Mutating a helical minibinder against a gamma-glutamylcyclotransferase family protein

A tyrosine on a loop is the landmark of this site: both interface helices of the starting binder lean on it. The target is a gamma-glutamylcyclotransferase family protein from Gammaproteobacteria, and the binder is a 77-residue miniprotein. Every structure and outcome here comes from prediction, with no affinity measured.

Target sequence: MCNKNRGVRSMTNPTMHQVFVYGTLKRGCYNHSWLQSAKGYPAIAKQIDLYAGPHYPFAIRGQGQAKGEVYEVNEAILKKLDDLEGHPHYYHRELTSVIVDSKAIEAWIYLNDKAYSYPRIANGDWQPS

Starting binder: DEEDIENMSVDELKKEIERMIEELRDYMTEEQVEQLERAIASAYEQGDEDFLRRILRQLEIYDRYIEEEEEADAESQ

Co-folded model of the target and the binder:
Amino acid sequence: MCNKNRGVRSMTNPTMHQVFVYGTLKRGCYNHSWLQSAKGYPAIAKQIDLYAGPHYPFAIRGQGQAKGEVYEVNEAILKKLDDLEGHPHYYHRELTSVIVDSKAIEAWIYLNDKAYSYPRIANGDWQPS
Amino acid sequence: DEEDIENMSVDELKKEIERMIEELRDYMTEEQVEQLERAIASAYEQGDEDFLRRILRQLEIYDRYIEEEEEADAESQ
């Protein structure tokens, strides 16, 4: 007989987060190891415009799409990503809709208004130099 | 610390970043190191202090997390 606190909640898990990355955290880029062994999937962030900073991109809300990857991370990794991105002062994160395998999910994205200082990336696909 | 980084010249930033990369080399792939070194060289030539300060801060944070991971592993045996 299960009780209320029972086997249903015996494995309460830490909060997990979905994070959409479009820059130096992507597979093959120099910050990717900050994601440790998290699983990642190709994703498209809708209504996001990317801009080409000299060394890394900036994202803002707009009418375009951003090509990137979504990762499921725990609270510890999210805190490390916040430190990497200088949240909330340099980049700030917001929830946004991303498409994974033709399905919409919510994921964190790091945004920065410095984007307006740089050229737009028309195809939404930033690659390192 | 943060105040020290804000007061560093472009030359001091580059030197300290190079030192940090050498300390962290075993925790990065050769491709990651090469990519980062190219970005640092470009930023130095352009006098891009903001990027160099950001990289140095990121490397110091990464180093701290590596130390925390190693301490946790040692305690778990």

At the outset, binder helix 3 lies along the target loop around Tyr30. Binder helix 4 runs from target His55 and Tyr56 to a helical patch containing Trp34, Lys80, Asp83 and Leu84. Each step mutates the template, meaning the best binder so far, and is compared with it.

1. Tryptophan goes in place of Phe51, which rests on target His55 and Tyr56, and phenylalanine in place of Tyr65, which lies against target Trp34, Lys80 and Asp83 and hydrogen-bonds to that aspartate. Predicted affinity decreases sharply, and the template stays. The variant cannot be placed reliably on the target. The bulkier ring or the missing hydroxyl could be responsible, but their effects cannot be separated.

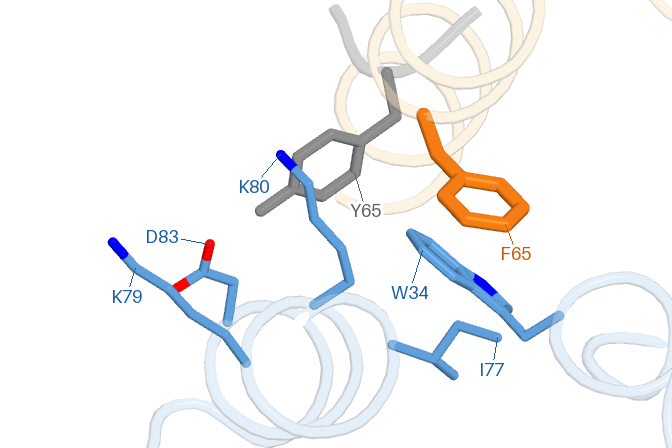
Phenylalanine in place of Tyr65 near target Trp34, Lys80 and Asp83, with the old side chain gray, the new one orange and target residues blue. Throughout, dashed lines are the polar contacts of just the one model drawn; some don't hold up in repeat predictions, and the text doesn't count them.

2. The mutation is glutamate in place of Ala39, a helix 3 residue that only grazes target His55. It is expected to help, and the variant becomes the template. Glu39 lies against His55 and hydrogen-bonds to it. The longer side chain probably spans a gap that a methyl group cannot, giving the imidazole a polar partner.

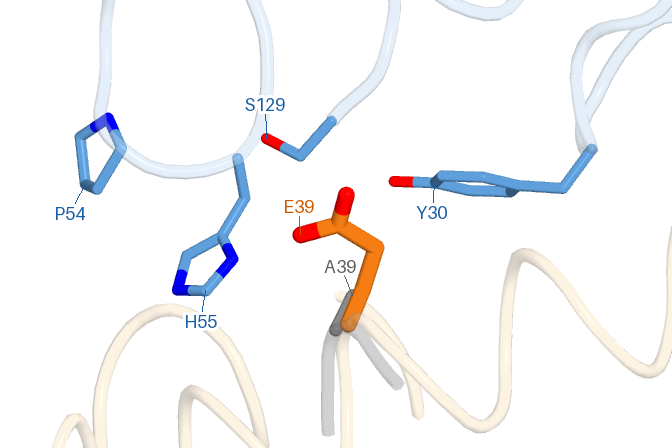
Glutamate in place of Ala39, with target Tyr30, Pro54 and His55.

3. This step puts histidine in place of Phe51, the ring on target His55 and Tyr56, and asparagine in place of Tyr65, the ring by target Trp34, Lys80 and Asp83. The pair ranks far lower and is dropped. No trustworthy binding arrangement emerges. Both replacements are smaller and more polar, so lost hydrophobic surface is a plausible cause.

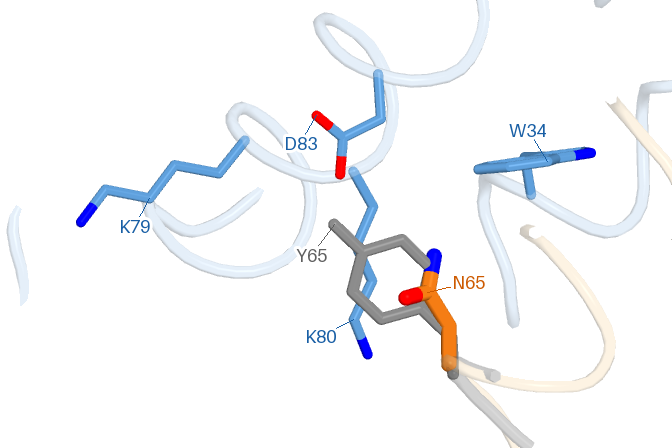
Asparagine in place of Tyr65, beside target Trp34, Lys80 and Asp83.

4. Glutamate in place of Gln32, which touches target Tyr30, comes with methionine in place of Phe51, the neighbor of target His55 and Tyr56. Predicted affinity decreases, so neither is kept. Both new residues retain the old partners, Glu32 adds hydrogen bonds to target Ser33, and binder Glu39 reaches Tyr30. However, binder Ile55 leaves Tyr30, and binder Gln35 and Gln58 lose their bonds to the target backbone at Gly28 and Leu84, respectively. Those losses may outweigh the gains, whichever mutation causes them.

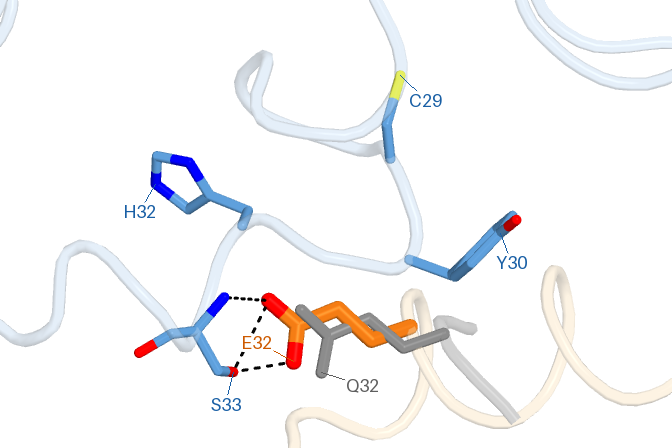
Glutamate in place of Gln32, near target Tyr30 and Ser33.

5. Next come lysine in place of Ser42, which brushes target His55, and phenylalanine in place of Tyr62, which sits on target Trp34 and hydrogen-bonds to Ser33. The ranking hardly moves, and the template stands. Lys42 lies along His55 and bonds to target Ser129, while Phe62 touches Ser33 and Trp34 without the hydrogen bond. Binder Arg54 loses its salt bridge to target Glu85, and binder Ile61 leaves target Asp83, so gains and losses may cancel.

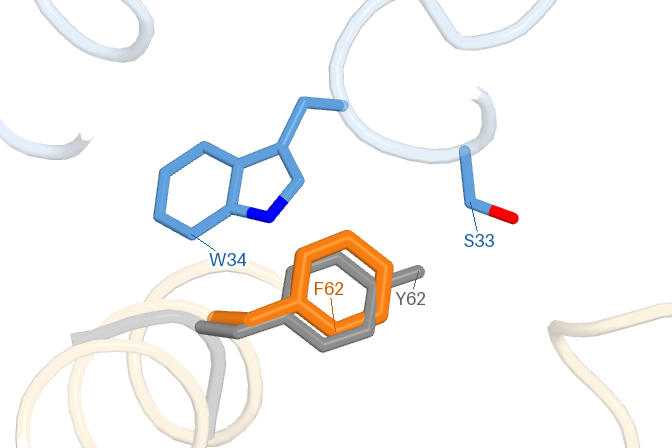
Phenylalanine in place of Tyr62, with target Ser33 and Trp34.

6. Glutamate in place of Tyr62 changes the residue that meets target Ser33 and Trp34, this time alone. Predicted affinity is essentially unchanged, and tyrosine stays. Glu62 still touches Trp34 but makes no bond to Ser33, which suggests that neither that bond nor the aromatic ring contributes much.

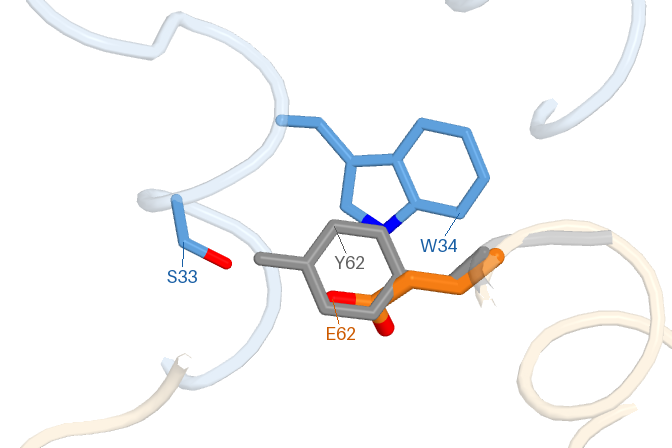
Glutamate in place of Tyr62, beside target Ser33 and Trp34.

7. Glycine goes in place of Ser42, at the fringe of target His55, and alanine in place of Glu69, which hydrogen-bonds to target Gln36 and forms a salt bridge with Lys80. Together they are expected to hurt and are not carried forward. Neither new residue holds a steady contact with the target. It is tempting to blame the lost salt bridge, but glycine may also loosen helix 3, and this step cannot distinguish the two.

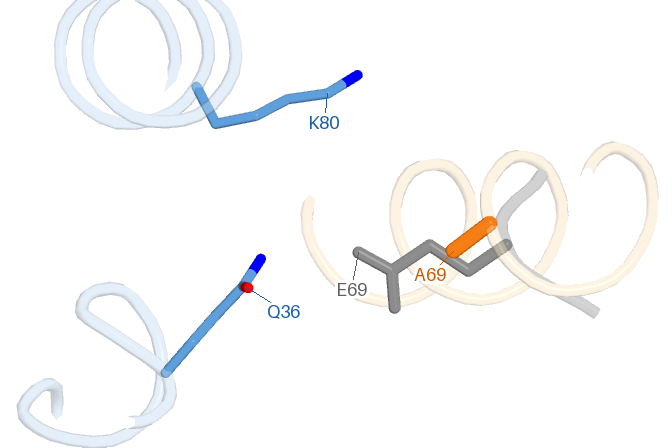
Alanine in place of Glu69, with target Gln36 and Lys80.

8. Aspartate in place of Glu31, which skims target Gly28, is paired with lysine in place of Gln58, which rests on target Leu84 and hydrogen-bonds to its backbone. The variant ranks much lower, leaving the template as it is. Asp31 has no lasting contact, and Lys58 touches Leu84 without the bond. Binder Arg54 also loses target Tyr56 and Glu85, although the backbone of binder Tyr27 gains a bond to target Ser33. A charge replacing a well-placed amide may unsettle this stretch of helix 4.

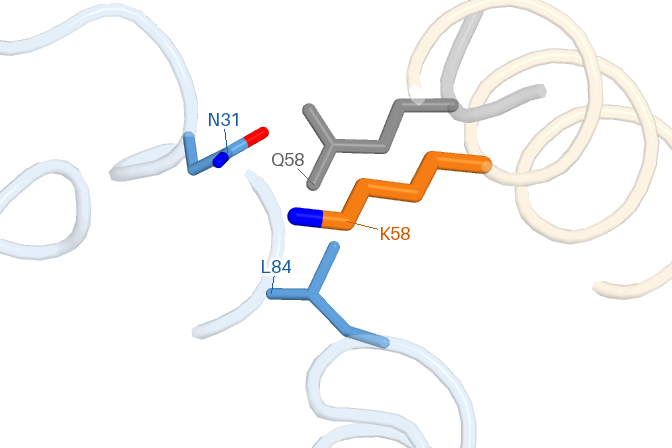
Lysine in place of Gln58, near target Asn31 and Leu84.

9. Here the binder gets leucine in place of Phe51, over target His55 and Tyr56, and lysine in place of Tyr65, among target Trp34, Lys80 and Asp83. A large decrease in predicted affinity follows, and both are discarded. The modelled complex is too uncertain to read contacts from. Losing both flat rings could explain the result, as could a new positive charge near target Lys80.

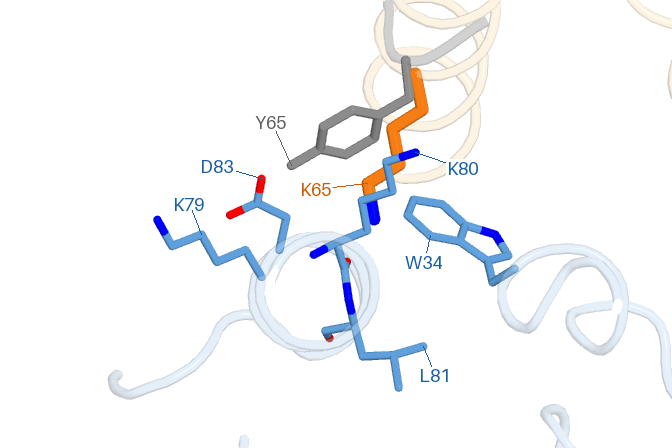
Lysine in place of Tyr65, overlaid on the template's pose, with target Trp34, Lys80 and Asp83.

10. Methionine goes in place of Asp48, a binder loop residue that hydrogen-bonds to target His55. This ranks lower, so aspartate remains. Met48 lies against target Pro54 and His55, and binder Glu39 picks up target Tyr30, but the hydrogen bond is gone. Extra nonpolar contact apparently does not replace a polar partner for the histidine, and aspartate may also suit the loop's shape better.

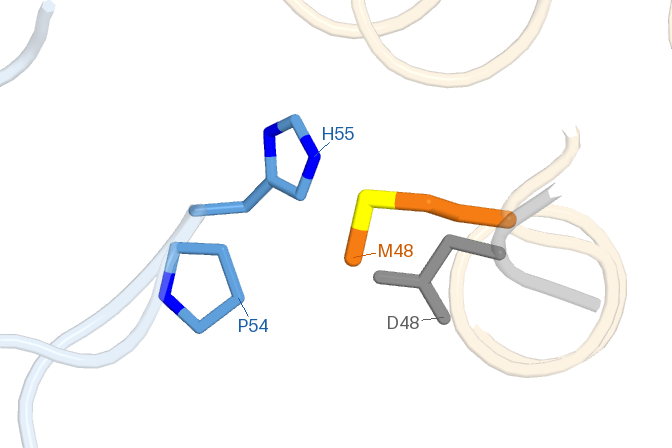
Methionine in place of Asp48, beside target Pro54 and His55.

11. The mutations are phenylalanine in place of Glu31, just within reach of target Gly28, and leucine in place of Gln58, which bonds to the backbone of target Leu84. They are expected to hurt badly and are set aside. Phe31 settles on Gly28, and binder Gln32 gains hydrogen bonds to target Tyr30 and Ser33. Leu58 touches Leu84, but its side chain cannot hydrogen-bond. Step 8 loses the same bond, making it the leading suspect, though position 31 changes both times too.

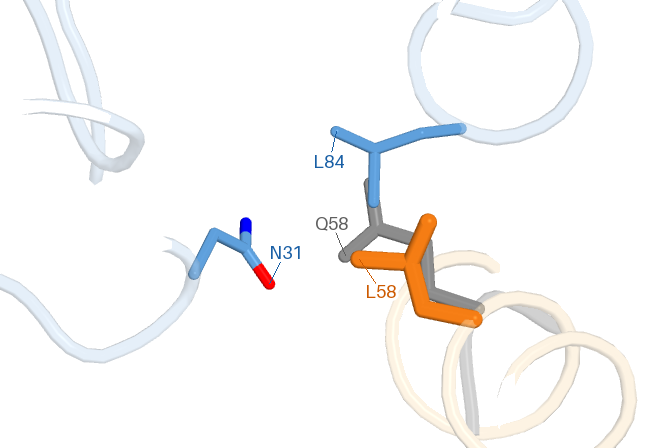
Leucine in place of Gln58, with target Asn31 and Leu84.

12. Serine in place of Tyr62 shortens the side chain that contacts target Ser33 and Trp34. The result ranks about level with the template, which is retained. Ser62 still touches Trp34, while binder Ala43 meets target His55 and binder Tyr65 bonds to target Lys79. Position 62 seems to care little about side-chain size.

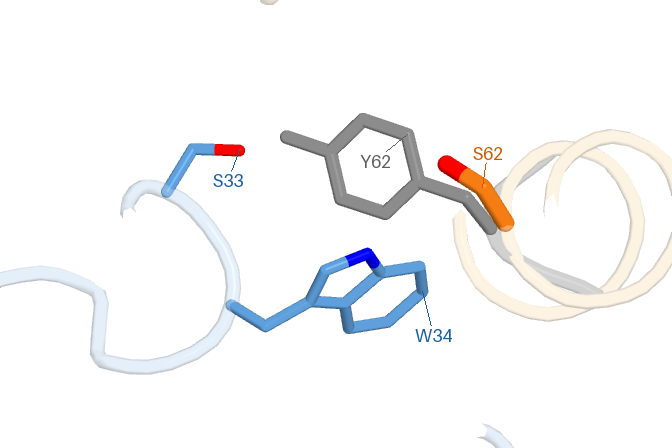
Serine in place of Tyr62, near target Ser33 and Trp34.

13. Histidine goes in place of Gln35, and lysine in place of Glu69. Gln35 nestles against target Cys29, Tyr30 and Pro128 and bonds to the backbone of Gly28 and Tyr30, while Glu69 pairs with target Gln36 and Lys80. Predicted affinity increases greatly, and both mutations enter the template. His35 keeps the glutamine's contacts except the Gly28 bond, and Lys69 has no steady partner. Binder Glu39 and Phe51 now touch target Tyr30 as binder Gln32 eases away, and binder Glu31 closes on target Gly28. The imidazole may seat this loop more snugly, although neither mutation is tested alone. The Glu69 salt bridge appears dispensable here.

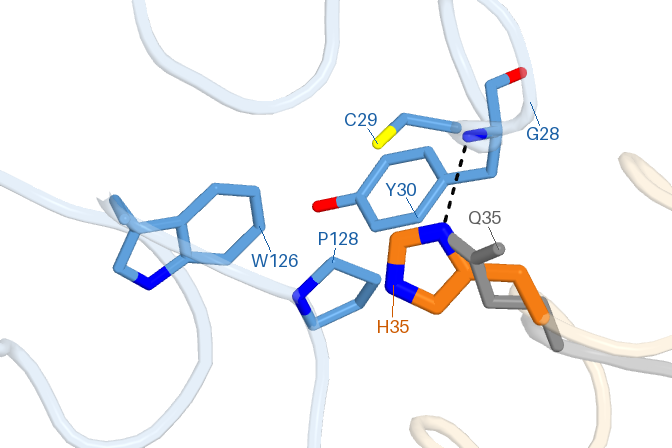
Histidine in place of Gln35, among target Cys29, Tyr30 and Pro128.

14. Lysine in place of Ser42, which scarcely reaches target His55, accompanies leucine in place of Ile61, which contacts target Trp34 and Asp83. The pair ranks higher and becomes the template. Lys42 lies on His55 and bonds to the backbone of target Pro54, while Leu61 adds target Leu84 to the isoleucine's partners. Leucine's branching may fit this patch better. Lys42 brings no net gain in step 5, but its partners differ there, so either mutation could contribute.

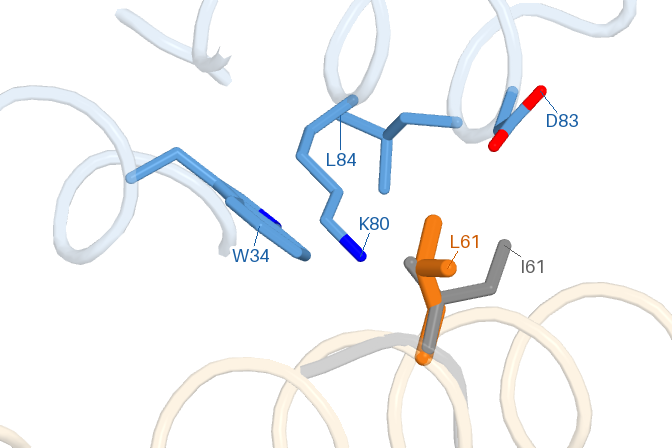
Leucine in place of Ile61, with target Trp34, Asp83 and Leu84.

15. Asparagine goes in place of Gln32, which now makes only glancing contact with the target from Gly28 to Ser33. Predicted affinity holds about steady, and glutamine stays. Asn32 is just as loosely engaged, and the backbone of binder Tyr27 gains a bond to target Gln36. Shortening such a peripheral amide probably costs little.

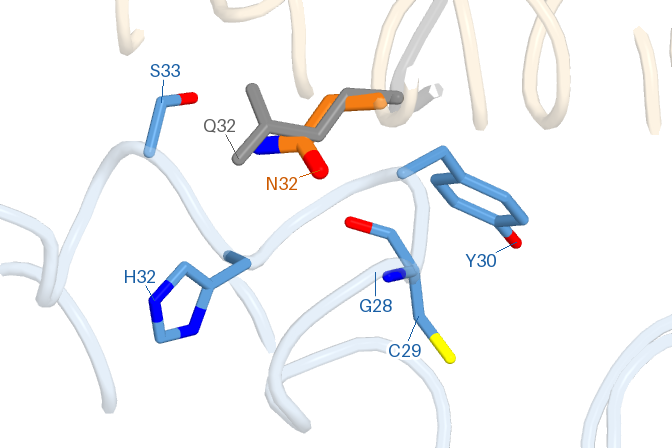
Asparagine in place of Gln32, near target Gly28, Tyr30 and Ser33.

16. This step puts phenylalanine in place of Tyr62, which now touches target Ser33 and Trp34 and bonds to Gln36, and valine in place of Ile66, which has no stable target contact. The expected effect is negligible, and the template is unchanged. Phe62 keeps the packing without the bond, and Val66 remains unengaged. Again, the hydroxyl at position 62 looks optional.

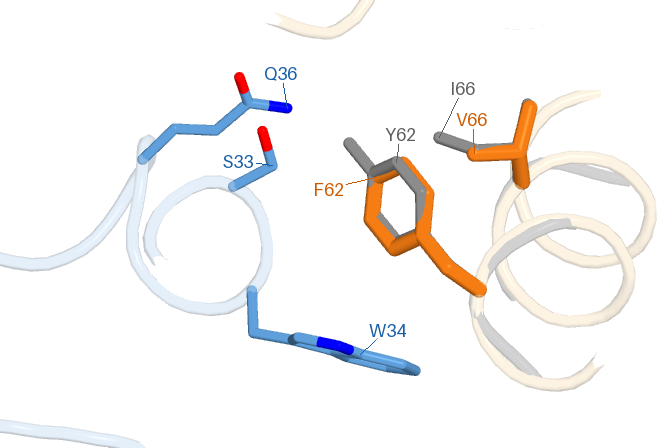
Phenylalanine in place of Tyr62 and valine in place of Ile66, with target Ser33, Trp34 and Gln36.

The best design overall comes from step 14 and carries His35, Glu39, Lys42, Leu61 and Lys69. It ranks far higher than the start, and its interface is predicted with confidence.

Final binder: DEEDIENMSVDELKKEIERMIEELRDYMTEEQVEHLEREIAKAYEQGDEDFLRRILRQLELYDRYIEEKEEADAESQ

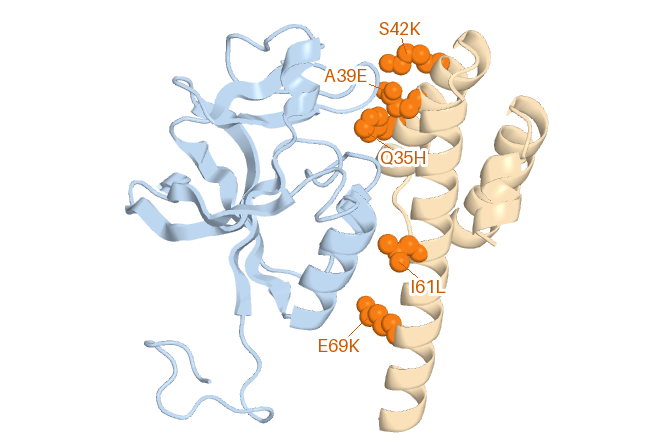
The whole final complex, with the target pale blue, the binder pale orange and side chains that differ from the start as orange spheres.

Around target Tyr30, the predictions favor enclosure by rings and aliphatic groups, supplied by binder His35, Leu36, Phe51 and Ile55, with His35 also bonding to the loop backbone. At target His55 they favor hydrogen-bonding carboxylates. Binder Glu39 and Asp48 have the cleanest support, since each outranks a nonpolar alternative in a single mutation. Binder Lys42 adds a backbone bond nearby.

Along binder helix 4, the favored set is Phe51 on target His55 and Tyr56, Arg54 paired with target Glu85, the Gln58 amide bonded to target Asn31 and the Leu84 backbone, and Leu61 and Tyr65 against target Trp34. That reading rests on paired mutations and, for Arg54, on contacts alone. Binder position 62 tolerates aromatic, acidic and small side chains, and position 69 need not be acidic. The predictions argue against replacing Phe51 and Tyr65 together, against trading the hydrogen bonds of Asp48 or Gln58 for packing alone and, more tentatively, against glycine at position 42.